# Designing a minibinder for an FCD domain-containing protein

The target is an FCD domain-containing protein from Rhodobacterales.

Target sequence: MHDILSLLATLSRPRLLVRAARLGANDYRRHPHLRRLLGSHALPGHGASVMRLLEIEAEFDEQRRSRDAAYSVSDHVEVLSAVMGEARLLRAQLSAGRDAVT

Starting binder sequence: MEELTEEQEEEIKKVAKIAVEAFDIAEKSNSPEESTKAIRELSKEFDELRRRFPGISLDDFFDELDKFVEEELNA

Predicted structure:
């Protein structure tokens, strides 16, 4: 029942980080972003992409919590934006399928 | 949570104003490239600012920054 933004808020990410990521998702482009983030020229489906991106995002968040010197706010915002972008596309895909049946 | 110096507080307030401006650009722009550029530049400001505060947790850093962003939005 919960939208993806509500789920991300429950992950205990700072509000400001989530806000930046939400706005950054407005220019989400599957090909350049997924190729860079996932390391593959073949684009997975939206569901698979969300799952893989969440694994990567969790690694960045662990860096944040542990004060790892490698942590980058820019990288974290980028991957969160991709999660939101893919999640929105997944929801649109599921809604279109549901509408087609109904 | 460590207390912020007056100089540190002024640096955070400066970046909070930059954040409000960047959010406004990203929300109002009809150009996706312009929105992403504004957020990317803001994220670099966040990275540079946080490195000036090595003794503060990133949670506290973002909480303080968010506080000043909200103040700027409500001004």
């Amino acid at each position: 029942m919960h939208d993806i933004l509500s789920l991300l808020a429950t992950l205990s990410r700072p509000r400001l980080l989530v806000r930046a990521a939400r706005l950054g998702a407005n220019d989400y482009r599957r090909h350049p972003h997924l190729r860079r983030l996932l390391g593959s020229h073949a684009l997975p489906g939206h569901g698979a992409s969300v799952m893989r991106l969440l694994e990567i995002e969790a690694e960045f968040d662990e860096q944040r919590r542990s004060r790892d010197a490698a942590y980058s706010v820019s990288d974290h915002v980028e991957v969160l934006s991709a999660v939101m972008g893919e999640a929105r596309l997944l929801r649109a895909q599921l809604s279109a399928g549901r509408d087609a049946v109904t | 949570m460590e207390e912020l110096t007056e100089e540190q507080e002024e640096e955070i307030k400066k970046v909070a104003k930059i954040a409000v401006e960047a959010f406004d650009i990203a929300e109002k722009s009809n150009s996706p490239e312009e929105s992403t550029k504004a957020i990317r530049e803001l994220s670099k400001e966040f990275d540079e600012l946080r490195r000036r505060f090595p003794g503060i947790s990133l949670d506290d850093f973002f909480d303080e920054l968010d506080k000043f962003v909200e103040e700027e939005l409500n001004a």

All structures and outcomes here are computed rather than measured, with each change judged at the predicted binding interface.

## F23L and K44G

Q: What do F23L in the binder's first helix and K44G in its second do?

A: They are expected to hurt, so the starting design remains the parent sequence. F23 lies against target L16, R19, A20 and L23, while K44 only grazes target S74. The variant cannot be placed reliably. Leucine may cover that largely nonpolar patch less well, and glycine may loosen the helix.

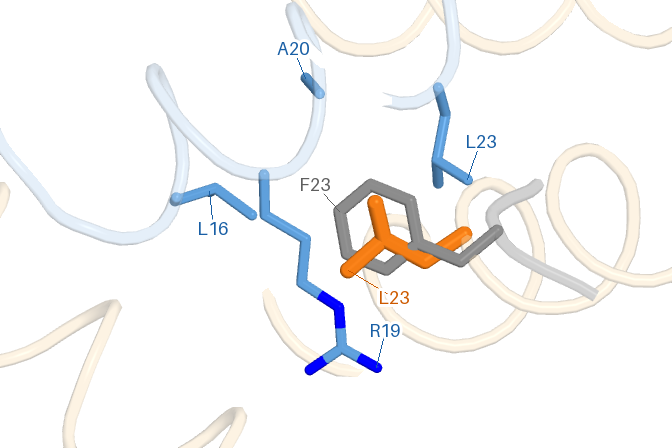
Binder F23L beside target L16, R19, A20 and L23, with the old side chain gray, the new one orange and target residues blue. Each close-up shows one of several predicted models, with close polar atoms joined by dashes; some don't hold up in repeat predictions, and the text doesn't count them.

## P32K and E70Y

Q: How do P32K in helix 2 and E70Y in helix 3 fare?

A: The pair is inferior by the score and is dropped. Lysine rests against target D27 as proline does. Tyrosine gives up E70's salt bridges to target R15 and R19 and finds no lasting partner. That loss may contribute, though neither change is tested alone.

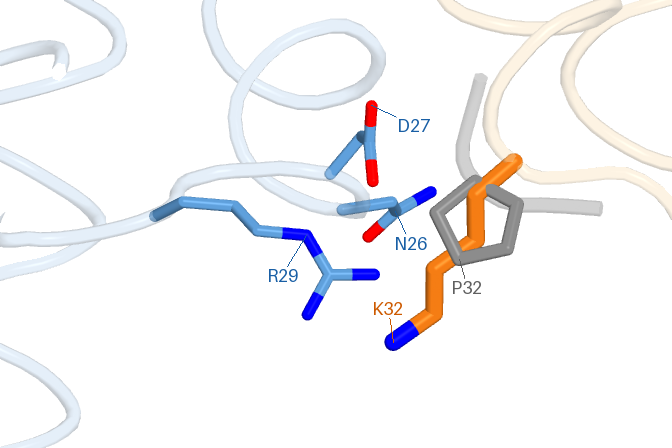
Binder P32K near target N26, D27 and R29.

## I39A, R50L, L65F and E70F

Q: What follows from I39A, R50L, L65F and E70F?

A: This step is predicted to be very harmful and is discarded. In the parent sequence, I39 covers target A20, L23 and G24, R50 hydrogen-bonds to the target's Y71 backbone, L65 touches target L16, and E70 pairs with target arginines. The variant's position is uncertain, so the cause is unresolved.

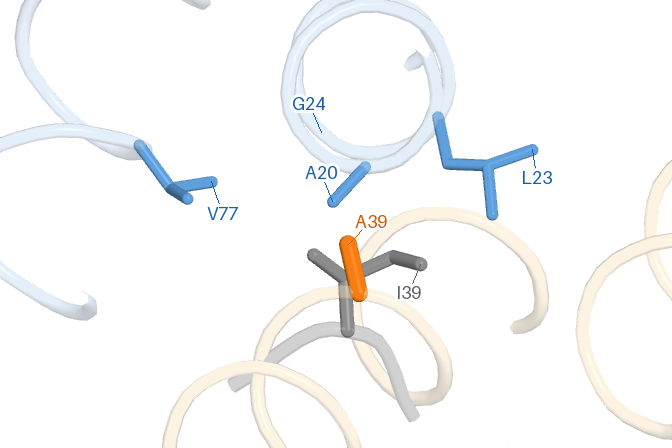
Binder I39A near target A20, L23, G24 and V77.

## S35R and R50I

Q: What happens with S35R and R50I, both in helix 2?

A: They are expected to help greatly, and the variant becomes the parent sequence. Where serine has no stable partner, R35 forms a salt bridge with target D27, as P32's contact there fades. Position 50 trades its hydrogen bond to the target's Y71 backbone for one from its own backbone to target R67. Binder F53 and I56 also bond to R67 through their backbones, and L58 settles against it. Removing a positive charge may let R67 approach, but either change could drive the gain.

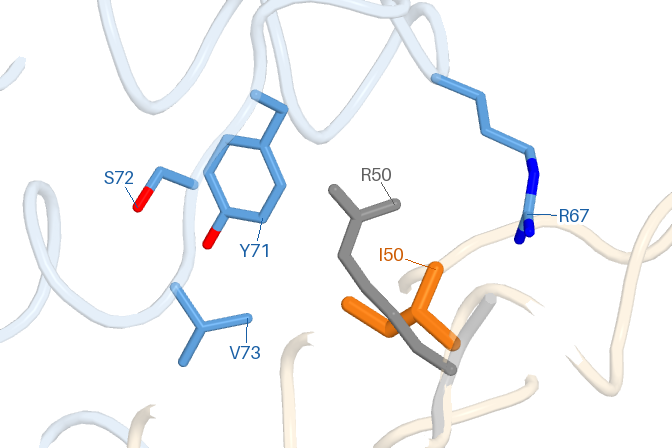
Binder R50I near target R67, Y71, S72 and V73.

## D47Y and V69Y

Q: How does the binder take tyrosines at both sites, D47Y and V69Y?

A: The result is far inferior by the score and is rejected. D47 hydrogen-bonds to target S74 and to the backbone of V73 and S74, where a target helix begins. A carboxylate suits the exposed backbone NH groups at a helix start, and Y47 loses this attachment. Y69 keeps valine's contact with target L16 and adds a hydrogen bond to R19, apparently too little to compensate.

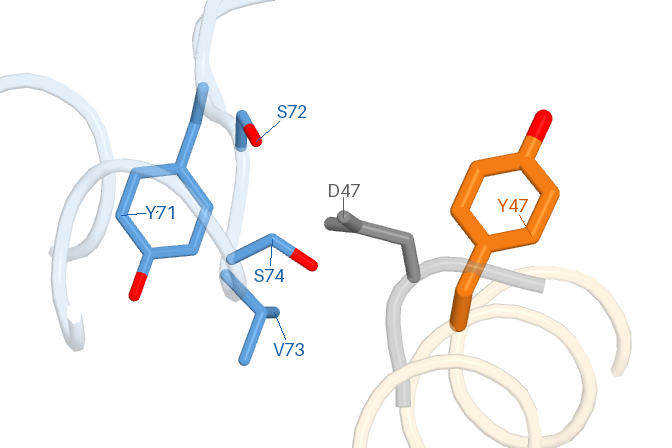
Binder D47Y near target Y71, S72, V73 and S74.

## E27M, D47V, F62K and L65F

Q: What is the effect of E27M, D47V, F62K and L65F?

A: They are expected to hurt badly and are not kept. No dependable complex emerges. Methionine cannot form E27's salt bridge to target R19, and valine lacks D47's carboxylate. Lysine brings charge where F62 meets nonpolar target P14, L17 and V73, while F65 adds bulk beside target L16. Any of these could contribute.

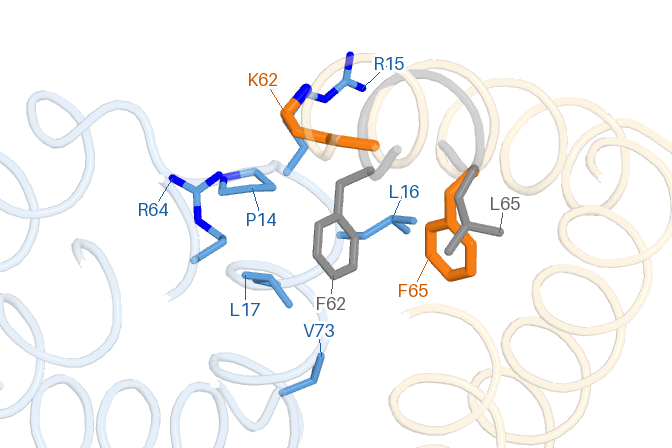
Binder F62K and L65F, laid onto the parent sequence's pose, near target P14, R15, L16, L17, R64 and V73.

## P32G, R35S, F46M and D47H

Q: What comes of P32G, R35S, F46M and D47H along helix 2?

A: The set is predicted to be very harmful, and the parent sequence stands. S35 loses the salt bridge to target D27, and H47 merely brushes target V73, without aspartate's hydrogen bonds. M46 keeps phenylalanine's contact with V73 and adds target L16, while position 32 stays marginal. The lost polar contacts seem the likeliest cause.

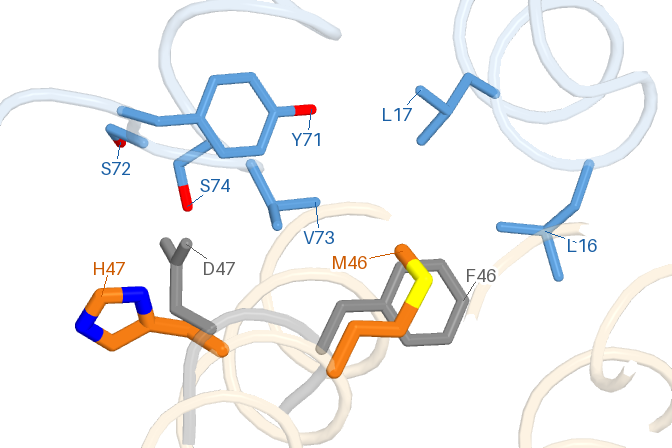
Binder D47H and F46M near target L16, L17, Y71, S72, V73 and S74.

## R35Y, S43N, L58D and L65S

Q: How do R35Y, S43N, L58D and L65S compare with the parent sequence?

A: They are far inferior by the score and are set aside, with no trustworthy placement on the target. R35Y removes the charge facing target D27, and S43N enlarges a residue touching target S74. Polar groups also replace L58, which lies against target R64, R67 and Y71, and L65, beside target L16. Losing that hydrophobic surface plausibly adds to the damage.

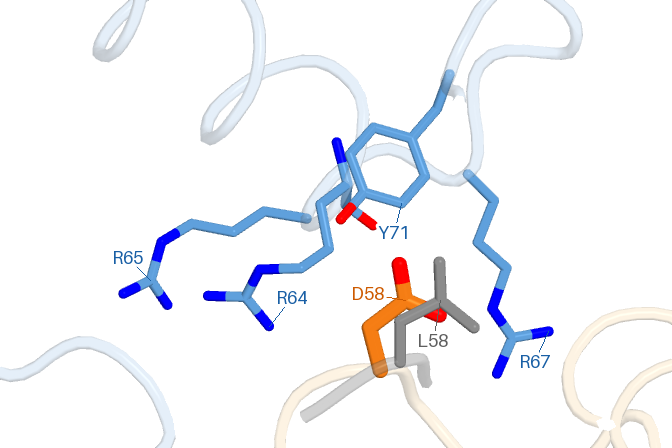
Binder L58D near target R64, R65, R67 and Y71.

## E27L, G55M, L58V and L73I

Q: What do the hydrophobic changes E27L, G55M, L58V and L73I do?

A: They are predicted to be harmless but bring no gain, so they are not adopted. L27 keeps contact with target L23 but loses the R19 salt bridge. V58 still touches target R64 and Y71 but not R67, and the binder's backbone bonds to R67 disappear. Binder residues 55 and 73 remain peripheral, while F62 gains target L16. The contacts do not explain why the losses cost so little.

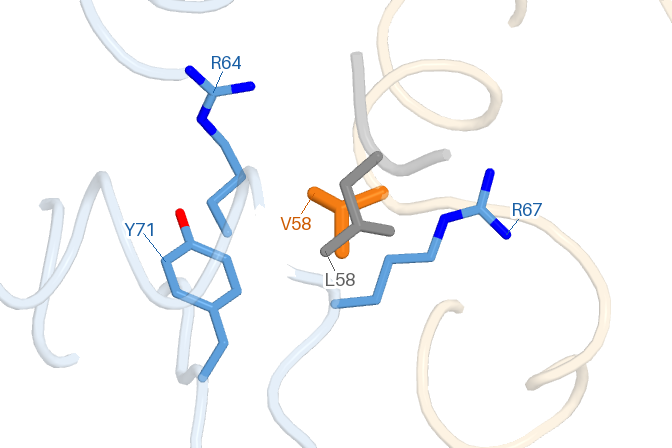
Binder L58V near target R64, R67 and Y71.

## R35Y and I56L

Q: How does R35Y fare alongside the loop change I56L?

A: The pair is expected to hurt greatly and is dropped. L56 preserves the backbone bond to target R67, whereas Y35 leaves target D27 and leans on N26. Binder T36 gains a hydrogen bond to D27, but I39 and F62 lose target G24 and V73, respectively. The missing charge pair is a plausible cause.

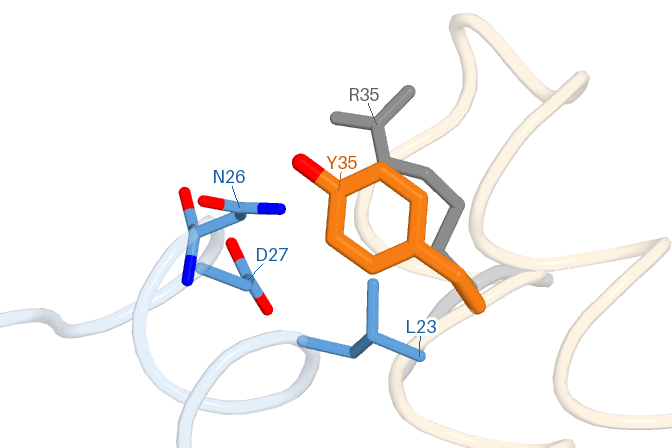
Binder R35Y near target L23, N26 and D27.

## D47E and E70L

Q: What results from D47E with E70L?

A: The variant is about level by the score, and the parent sequence stays. E47 retains the hydrogen bonds to target S74 and the V73 and S74 backbone, adding one to S72. This suggests that the carboxylate matters more than side-chain length. In this parent sequence E70 only skims target R15, as does leucine.

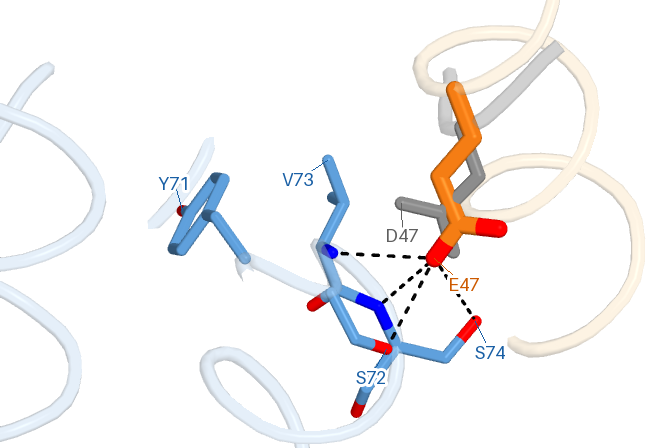
Binder D47E near target Y71, S72, V73 and S74.

## A26Y, R35K, F62M and L73Y

Q: What about A26Y, R35K, F62M and L73Y?

A: This step is predicted to be very harmful and is rejected. The binding arrangement is too uncertain to read. Tyrosine may crowd target L23, which small A26 touches, and methionine removes F62's ring from target P14, L17 and V73. K35 retains a positive charge, and L73 only grazes target R19 beforehand, but no change can be cleared or blamed individually.

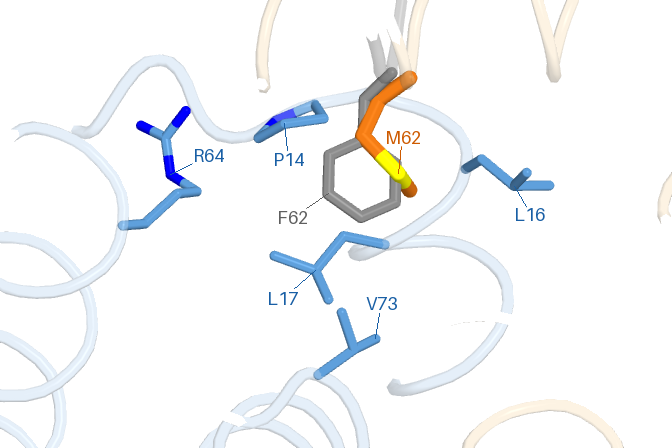
Binder F62M near target P14, L16, L17, R64 and V73.

## D59E and D66L

Q: What do D59E and D66L do on helix 3?

A: They are expected neither to help nor to hurt, and are not carried forward. E59 loses aspartate's salt bridge to target R64. L66 loses the one to target R15 but still lies against R15 and L16. Nonpolar contact may compensate, or these bridges may contribute little.

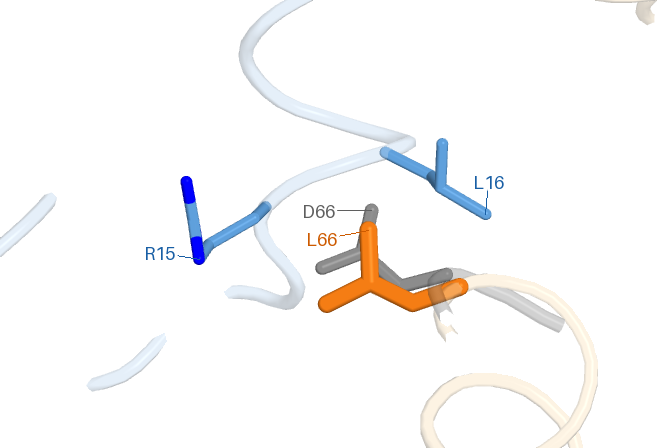
Binder D66L near target R15 and L16.

## R35A, T36G, S43A and N74K

Q: How do R35A, T36G, S43A and N74K turn out?

A: They are predicted to be harmless, with no advantage, so the parent sequence is retained. A35 loses the salt bridge to target D27, but binder R40 forms one instead, which may explain the tolerance. A43 touches target V73 as well as S74. Binder position 36 stays marginal, and 74 has no regular partner.

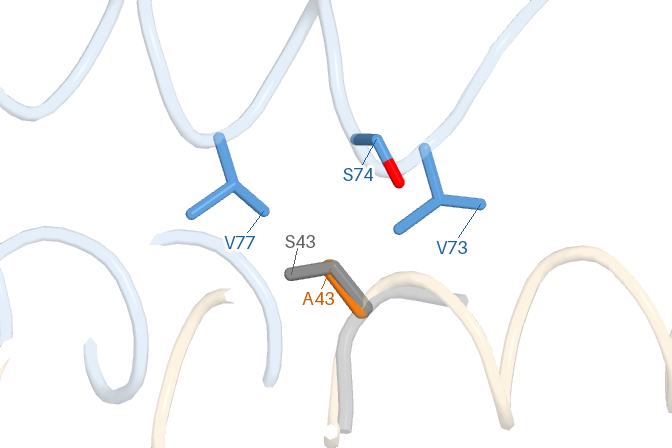
Binder S43A near target V73, S74 and V77.

## A26L, E27A, D47S and D66R

Q: Where do A26L, E27A, D47S and D66R leave the design?

A: It is far inferior by the score and is discarded, with no reliable bound structure. Leucine adds bulk by target L23, alanine cannot pair with target R19, and serine removes the carboxylate at target V73 and S74. R66 may also repel target R15, aspartate's former partner. Their separate effects are unknown.

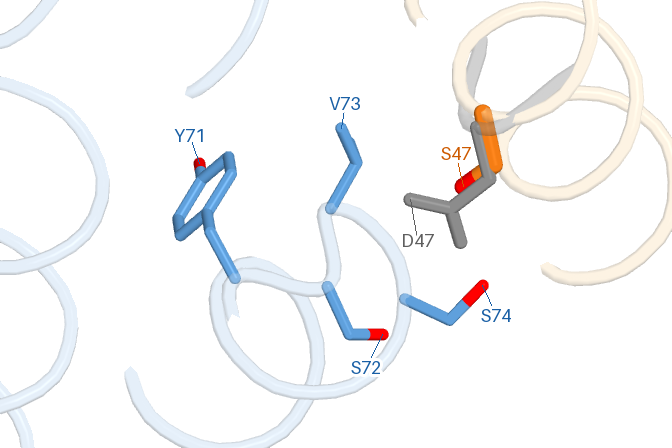
Binder D47S, laid onto the parent sequence's pose, near target Y71, S72, V73 and S74.

## K14E, F53M, L73E and A75K

Q: What is the outcome of K14E, F53M, L73E and A75K?

A: They are predicted to be helpful, and all enter the parent sequence. E73 forms a salt bridge with target R19, which leucine only brushes. M53 keeps the backbone bond to target R67, while binder residues 14 and 75 have no consistent target contact before or after. The new bridge is the most visible explanation, though it is not isolated.

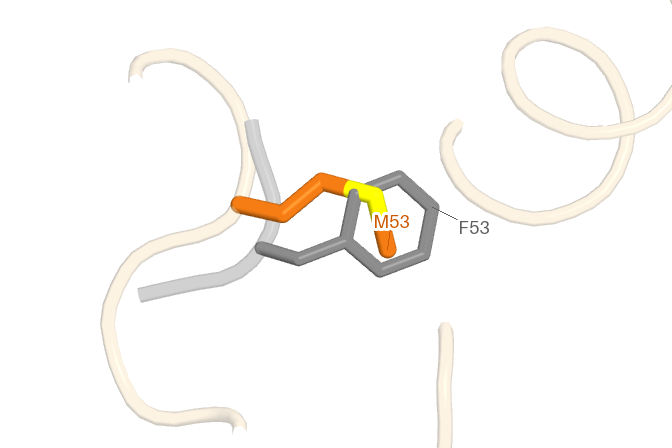
Binder F53M, with no target residue close enough to be drawn.

## E64A and E70Q

Q: What does removing charge with E64A and E70Q do?

A: It is predicted to be harmless without helping, so neither change is kept. Binder position 64 does not engage the target either way. E70 pairs with target R15 in this parent sequence, and glutamine only skims it, suggesting that this bridge is dispensable.

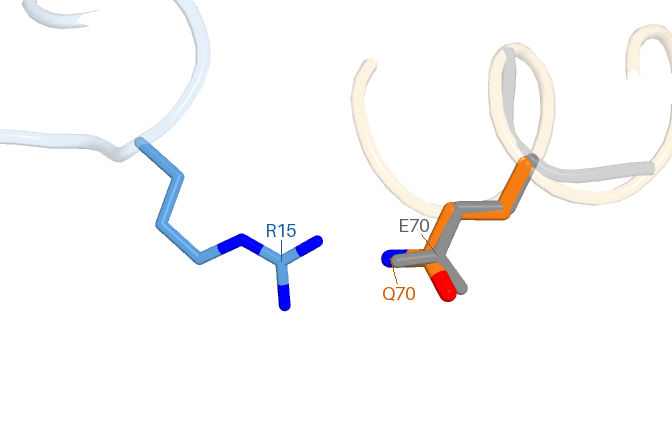
Binder E70Q near target R15.

## R35Q and M53Y

Q: How do R35Q and M53Y fare?

A: They are expected to hurt and are dropped. Q35 exchanges the salt bridge to target D27 for a hydrogen bond to N26, while Y53 keeps the backbone bond to target R67. Binder P32, I39 and I50 gain contacts, but these apparently do not make up for leaving D27 unpaired.

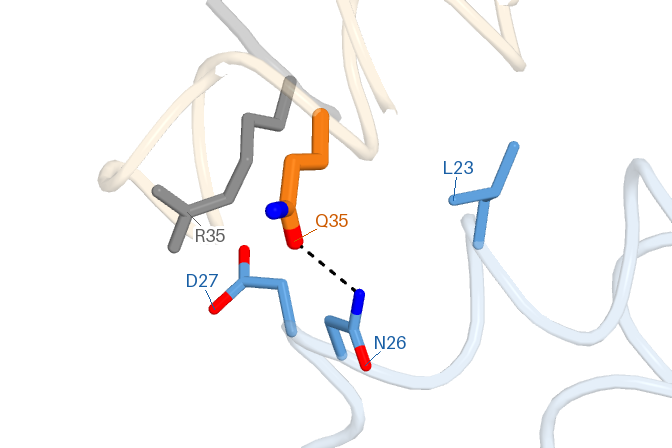
Binder R35Q near target L23, N26 and D27.

## What this target wants from a binder

The best design carries K14E, S35R, R50I, F53M, L73E and A75K. It is far superior to the start by the score, and its interface is predicted with confidence.

Final binder sequence: MEELTEEQEEEIKEVAKIAVEAFDIAEKSNSPEERTKAIRELSKEFDELIRRMPGISLDDFFDELDKFVEEEENK

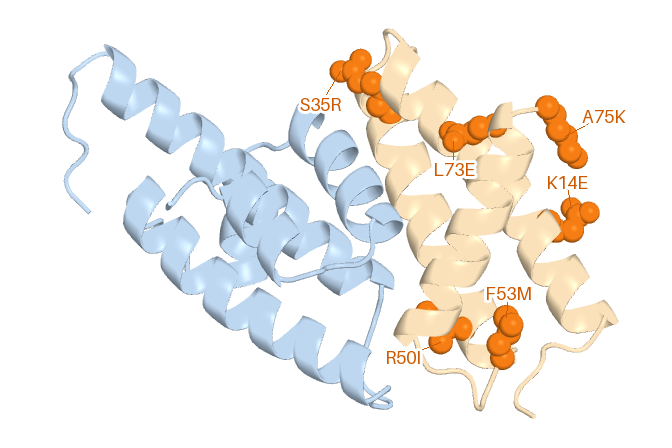
The whole final complex, with the target pale blue, the binder pale orange and side chains that differ from the start as orange spheres.

The predictions favor a carboxylate at binder position 47, facing target S72, V73 and S74. Glutamate serves about as well as aspartate, while every variant with another residue there fares far worse, always alongside other changes. They also favor a positive partner for target D27, supplied by R35 or, in one variant, R40.

The modelled nonpolar contact comes from binder F23, A26 and I39 around target L23, F46 at target V73, F62 at target P14 and L17, and L65 and V69 at target L16. Binder L58 lies against target R64, R67 and Y71, where valine also appears acceptable. The backbones of binder residues 50, 53 and 56 bond to R67, although one variant loses these bonds without penalty.

Acidic binder residues complement the target's arginines: E27 and E73 at R19, D59 at R64, and D66 and E70 at R15. Several of these bridges seem expendable. The grouped changes suggest avoiding loss of the carboxylate at 47, an unpaired target D27, bulk at binder position 26, and smaller or polar replacements for binder F23, I39, F62 and L65.